# Shaping a nanobody against a PqqD family protein

Our target is a PqqD family protein from Pseudooceanicola: MPYARSVAGYDLEAHSGGLILRARSGSTEHRLDRVSGLVYTFCDGRTSNCEIAGYLAMILGDAAPGPREMDRIITRLSLLGLVEVQPSASAA

Our starting nanobody, numbered sequentially along the chain: EVQLVESGGGLVQAGGSLRLSCAASGSISSYIVWGWYRQAPGKQRVVVASIILNDILYYSNSVKGRFTISRDNAKNTVYLQMNSLKPEDTAVYYCWLILRSRRQYWGQGTQVTVSS

Predicted structure:
Amino acid sequence: MPYARSVAGYDLEAHSGGLILRARSGSTEHRLDRVSGLVYTFCDGRTSNCEIAGYLAMILGDAAPGPREMDRIITRLSLLGLVEVQPSASAA
Amino acid sequence: EVQLVESGGGLVQAGGSLRLSCAASGSISSYIVWGWYRQAPGKQRVVVASIILNDILYYSNSVKGRFTISRDNAKNTVYLQMNSLKPEDTAVYYCWLILRSRRQYWGQGTQVTVSS
């Protein structure tokens, strides 16, 4: 069951449209929609992608992503360099 | 440790209003979700309205335009203003909080009964 761990070095700002990630050094900024932002906040390397989907189902009800959309979100976050995907949970 | 205490439930006629309160025992600065969920008899607990990532408001389609969620940071309290109540709103209403640490807390629930 795969895991994702957020890459360090970003400050997070929530707003009505989602989440903004601002690099602490440099001027890099990423803007995530509400669903992708929530997924990102759960990516701690210790919560499986399946468990994250469970949290989103509870938080967003009918607006929660299905399994394929979850996979697409995680893949996009990885391609942006915001998370690193792992086959097993991170050590503490 | 955080304790959540709901209040404001009761019996009301259809078309009426109620205001629910959820008070936290300590200061809440950063959370993933703080909001209201309900469980009607024989049904699963489902989202009603919530504040996500401190700032994003979410309403289920069944309550949009009738319910308003708000927060008073000084009182560590989240409110649900419920207007134009319908019998289908009858449920136990629970307050749910997930901190950024992933610690989560549920309140004890408060009964809302809407009579026709």

Every structure and every shift in binding we discuss is predicted by a computer model, and none is measured.

## 1. I98L

The sequence containing I98L is predicted to bind more tightly than the start. In the binder's CDR3, Ile98 rests against the target's Tyr55 and Ile59. Leucine keeps Tyr55 and trades Ile59 for Phe42, so its shape may sit better between the two aromatic rings. The gain comes even though binder Arg102 loses a hydrogen bond to the target's Thr41 backbone. This mutant becomes our template, the design we build on.

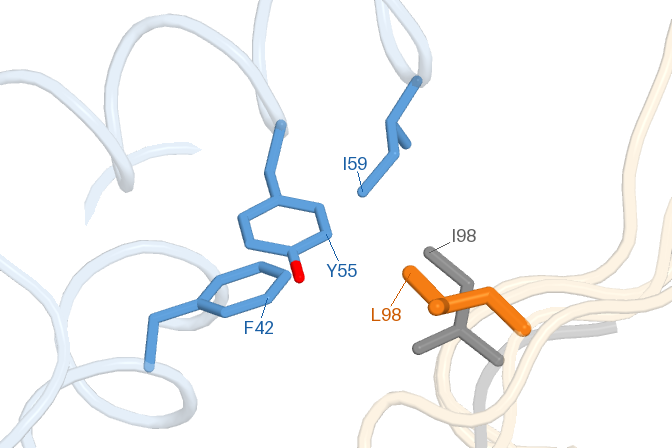
I98L beside target Phe42, Tyr55 and Ile59, with the old side chain gray, the new one orange and the target's residues blue. Each close-up shows one of several predicted models, with close polar atoms joined by dashes; a bond that most other predictions lack is treated as absent in the text.

## 2. I32Y, V33F and R102N

Set against the template, the predicted affinity of the I32Y, V33F, R102N mutant comes out far behind. In CDR1, Phe33 reaches more of the target's hydrophobic surface, but Tyr32 lets go of target Phe42. Asn102 meets target Tyr55 while giving up arginine's hold on Phe42 and its salt bridge to Asp44. We can't divide the blame among the three.

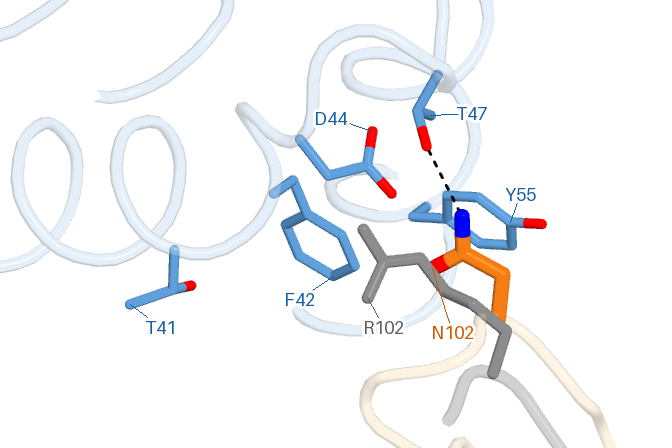
R102N with target Phe42, Asp44, Thr47 and Tyr55.

## 3. R102G

Introduce R102G alone, and you get a decline in predicted binding. Arginine lies against target Phe42, hydrogen-bonds to its backbone and to Thr47, and pairs with the negative Asp44. Glycine keeps none of this, which suggests that the long, positive side chain is a real anchor.

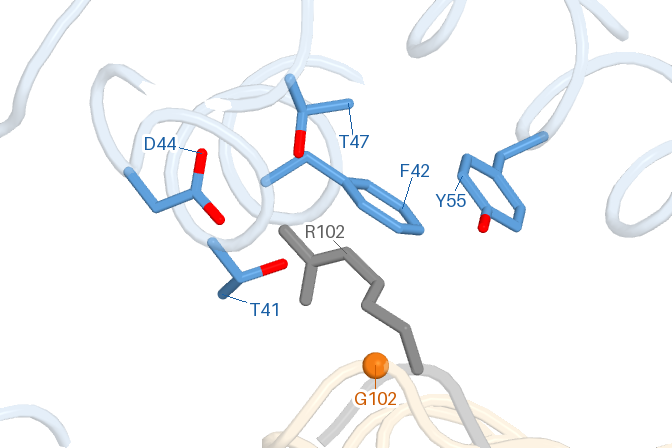
R102G near target Phe42, Asp44 and Thr47.

## 4. I32E, R100L and R102V

Together, I32E, R100L and R102V are expected to leave the binder holding on far less tightly. Glu32 loses target Phe42, and Leu100 only grazes Thr41. Val102 touches the target's Phe42 and Tyr55 but cannot form the salt bridge. The whole binder also shifts, rearranging its CDR2 contacts, so the damage may be spread out.

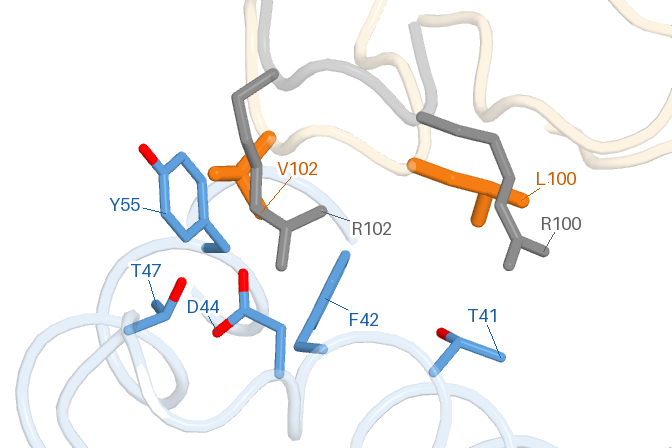
R102V and R100L with target Thr41, Phe42, Asp44 and Tyr55.

## 5. I52K, L57F and Y58T

The sequence carrying I52K, L57F and Y58T, all in CDR2, is predicted to bind far more loosely. Lys52 still meets the target's Leu38 and Ile59, but a charge among those hydrophobic groups is likely costly. Thr58 loses tyrosine's packing and hydrogen bond with target Leu60, and neither Phe57 nor its neighbour Ile56 holds on to target Arg34.

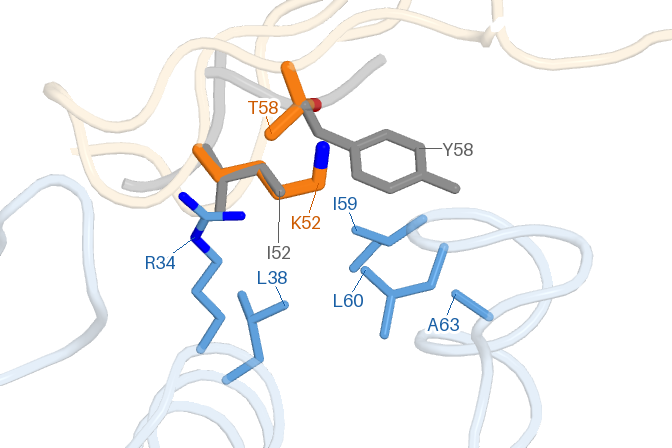
I52K and Y58T among target Arg34, Leu38, Ile59 and Leu60.

## 6. S29A, L57D and Y58F

With S29A, L57D and Y58F, computed affinity comes out ahead of the template. Phe58 gives up the hydrogen bond to target Leu60, yet keeps its ring there and also reaches Ala63, so the hydroxyl appears dispensable. Asp57, like leucine, only brushes target Arg34, though its opposite charge may help. Position 29 has no lasting contact either way. We can't credit any one change, and all three go into the new template.

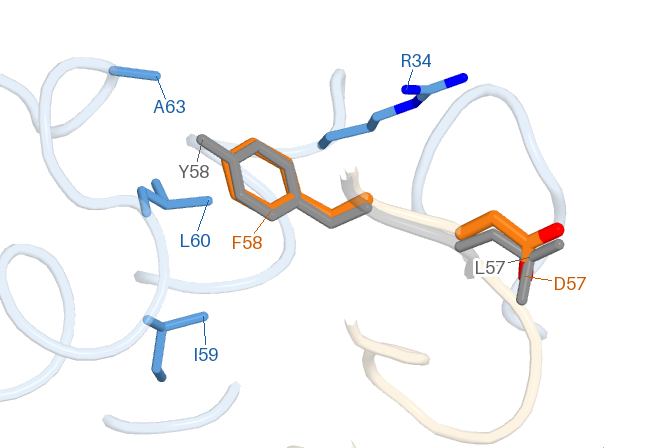
Y58F and L57D with target Arg34, Leu60 and Ala63.

## 7. Y31F, R100S and R102G

Make Y31F, R100S and R102G, and modelled binding declines. Binder positions 31 and 100 have no stable contact before or after. That leaves Gly102 as our main suspect, since it again abandons the target's Phe42 and Asp44. A new contact between binder Ile56 and target His15 apparently doesn't make up for it.

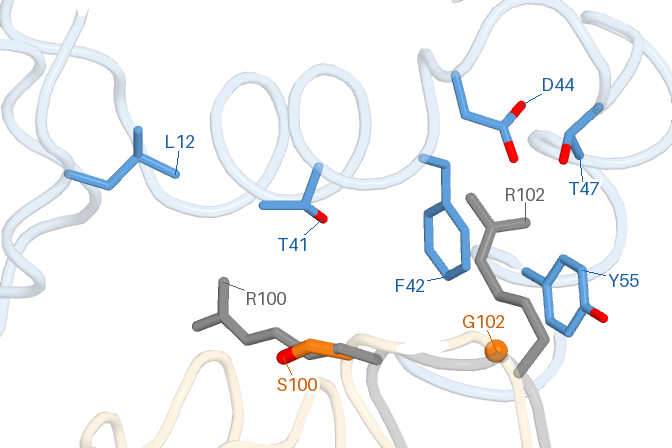
R102G and R100S near target Thr41, Phe42 and Asp44.

## 8. L53F, D55R and R100G

By prediction, L53F, D55R and R100G leave the binder holding on about as tightly as before. Leu53 touches target Thr41, while Phe53 also covers Leu19, Gly37 and Leu38. Arg55 stays on target Ala14 and adds a hydrogen bond to its backbone, and position 100 remains out of contact. Notice that more contacts needn't mean a better design. We keep the template.

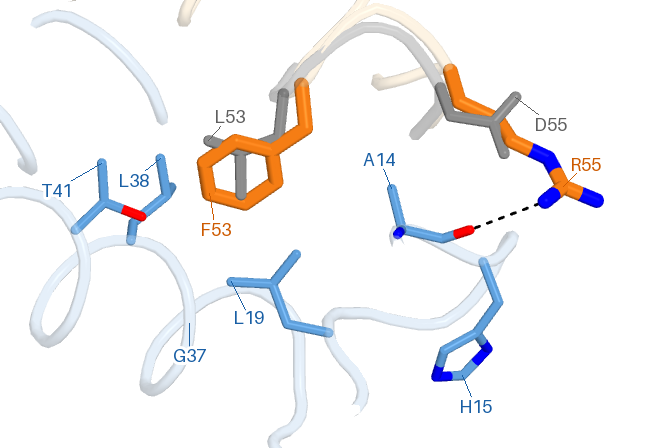
L53F and D55R with target Ala14, Leu19, Gly37, Leu38 and Thr41.

## 9. I32K

The sequence containing I32K is predicted to bind more loosely. Lysine preserves isoleucine's contact with target Phe42 and adds hydrogen bonds to Thr41. Elsewhere, further hydrogen bonds appear, and binder Phe58 trades target Ala63 for Arg34. The contacts don't readily explain the decline, though partly burying a charge may cost more than those bonds repay.

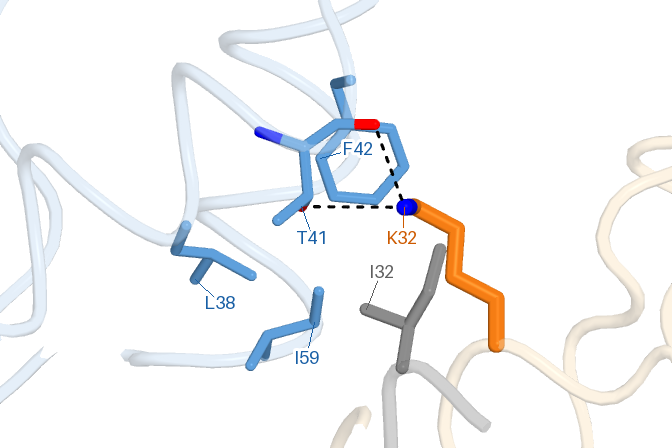
I32K beside target Thr41 and Phe42.

## 10. L53F, I56Y and L98F

The modelled affinity of the L53F, I56Y, L98F mutant falls far behind the template's. Phe53 again broadens its footprint, Tyr56 keeps target Arg34 while swapping Gly18 for Ser16, and Phe98 meets the same two rings as leucine. Little is visibly lost, so we can only guess that three larger side chains crowd the interface.

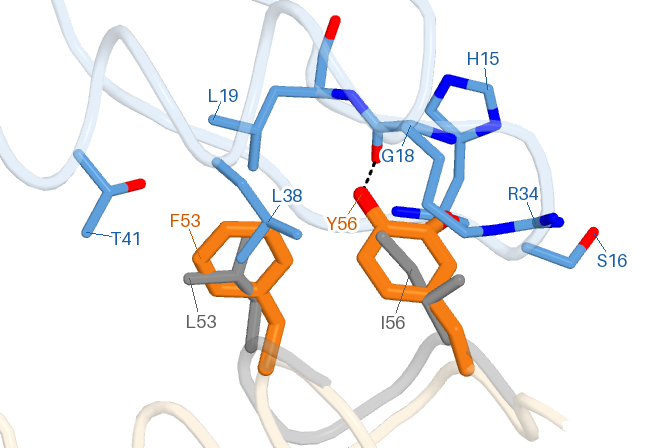
I56Y and L53F among target Ser16, Gly18, Leu19, Arg34 and Leu38.

## 11. R102G

Put R102G alone into the present template, and you get a large drop in predicted binding. The salt bridge to target Asp44 goes, along with the packing and backbone hydrogen bond at Phe42. The penalty is steeper than in mutants 3 and 7, a difference the contacts don't account for, but the direction is the same.

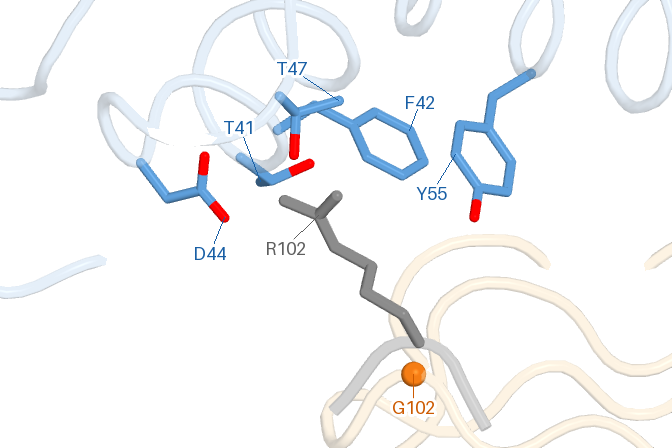
R102G with target Thr41, Phe42 and Asp44.

## 12. D55T, I56V and L98I

We can expect D55T, I56V and L98I to leave the binder much more weakly attached. Thr55 still meets target Ala14, but the shorter Val56 keeps only Arg34 and loses Gly18. Ile98 holds target Tyr55 and loses Phe42. Reversing our first change plausibly contributes, though it isn't isolated here.

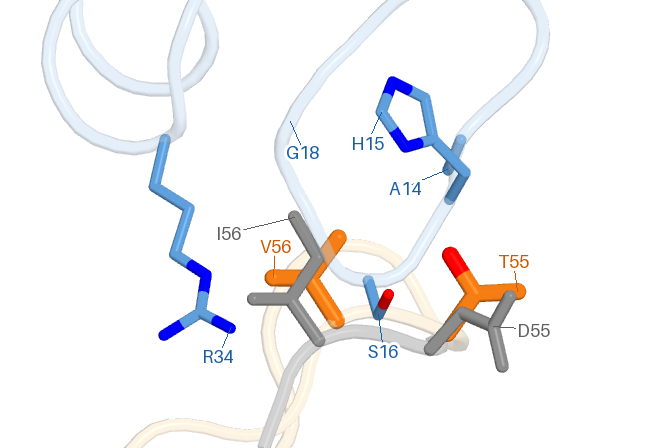
I56V and D55T near target Ala14, Gly18 and Arg34.

## 13. L53D

The sequence with L53D binds more loosely in the prediction. Leucine sits against target Thr41, whereas aspartate scarcely reaches it. Other contacts rearrange too: despite some gains, binder Ile52 loses target Ile59, and binder Phe58 loses target Ala63. A short, charged side chain seems poorly suited to this spot on the helix.

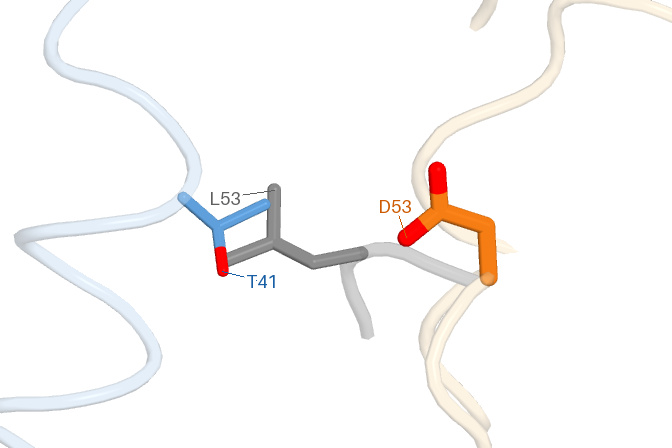
L53D beside target Thr41, with the old binder laid onto the new pose.

## 14. F58I

Compared with the template, the F58I mutant comes out behind in computed affinity. Phenylalanine lies against the target's Leu60 and Ala63, while isoleucine only skims Ile59 and Leu60. Binder Ile52 also slips off target Ile59. Being hydrophobic apparently isn't enough here, and the reach of a flat ring seems to matter.

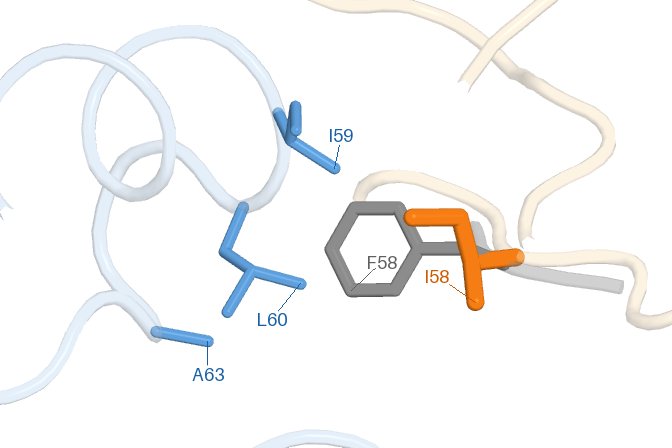
F58I with target Ile59, Leu60 and Ala63.

## 15. L53Q, F58Q and W96F

Bring in L53Q, F58Q and W96F, and predicted binding falls sharply. Gln53 and Gln58 hydrogen-bond to the target's Thr41 and Arg34 respectively, but the ring on Leu60 and Ala63 is gone. The smaller Phe96 keeps target Met58 and loses Ile59, while binder Trp106 comes off Met58. The lost hydrophobic packing likely outweighs the new polar contacts.

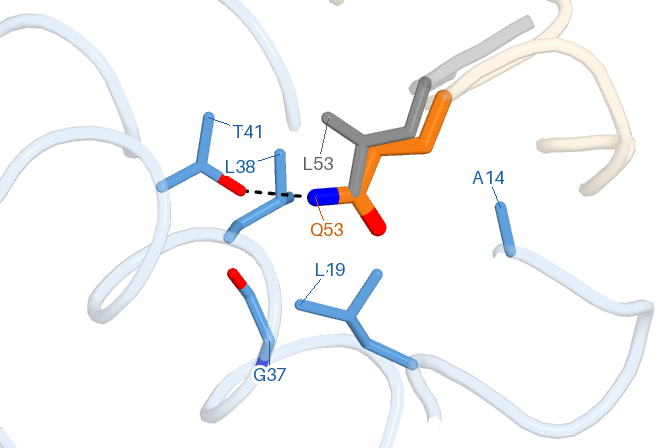
L53Q near target Leu38 and Thr41.

## 16. I56R, L98I and R102H

In the model, I56R, L98I and R102H leave the binder gripping less tightly. Arg56 replaces packing on the target's Gly18 and Arg34 with a positive charge near that same arginine. His102 retains target Phe42 and hydrogen-bonds to Thr41, Asp44 and Thr47, but lacks the salt bridge. Ile98 keeps both aromatic partners this time, so the two changes in charge are the more visible suspects.

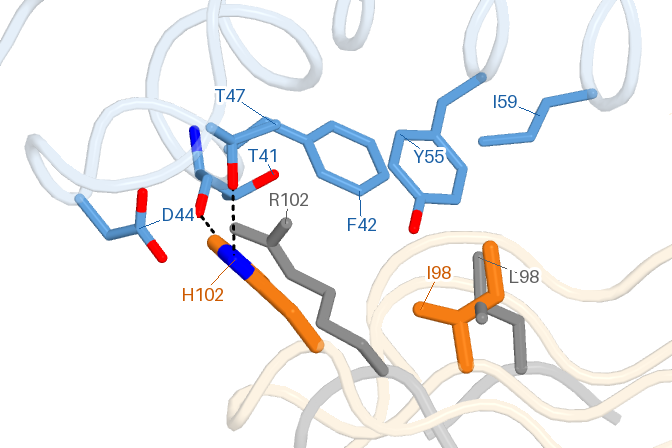
R102H and L98I with target Phe42, Asp44, Thr47 and Tyr55.

## 17. L53I, R100Q and R102S

The sequence containing L53I, R100Q and R102S is predicted to bind much more loosely. Ile53 hardly meets target Thr41, and Gln100 only brushes Asp44 and Arg46. Ser102 finds a hydrogen bond to target Tyr55 but releases Phe42 and Asp44. Binder Ile52 and Phe58 lose packing too, so both loops may share the blame.

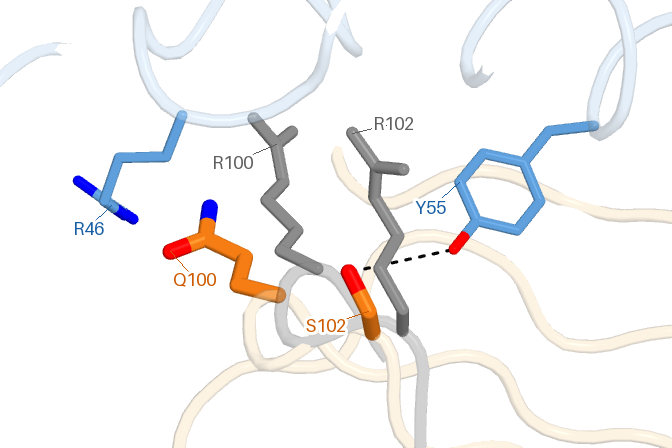
R102S and R100Q near target Arg46 and Tyr55, with the old binder laid onto the new pose.

## What this target wants

Our best design is mutant 6, which carries S29A, L57D, Y58F and I98L. It has a confidently modelled interface and is predicted to bind far better than the start.

Here is its sequence: EVQLVESGGGLVQAGGSLRLSCAASGSIASYIVWGWYRQAPGKQRVVVASIILNDIDFYSNSVKGRFTISRDNAKNTVYLQMNSLKPEDTAVYYCWLLLRSRRQYWGQGTQVTVSS

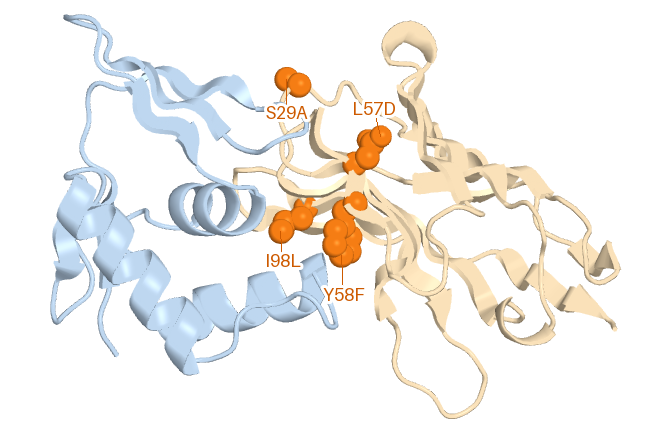
The final complex, with the target pale blue, the binder pale orange and the side chains that differ from the start as orange spheres.

So what do the predictions favor? They favor hydrophobic cover for the target's helices, with a well-placed positive charge alongside. That charge is binder Arg102, which holds target Phe42 and Asp44; every mutant replacing it does worse. They also favor leucine at binder position 98 against target Phe42 and Tyr55, and an aromatic ring at 58 against target Leu60.

Around these, the predictions support keeping the binder's Ile32, Ile52, Leu53 and Ile56 hydrophobic. Binder Tyr37, Trp96 and Trp106 gather on target Met58, and binder Val33 on target Ile59, though none of these is tested alone.

They discourage lysine at binder position 32 and aspartate at 53 and, less certainly, positive charges at 52 and 56 or several bulky replacements at once. And in these models, extra hydrogen bonds repeatedly fail to make up for lost packing or a lost salt bridge.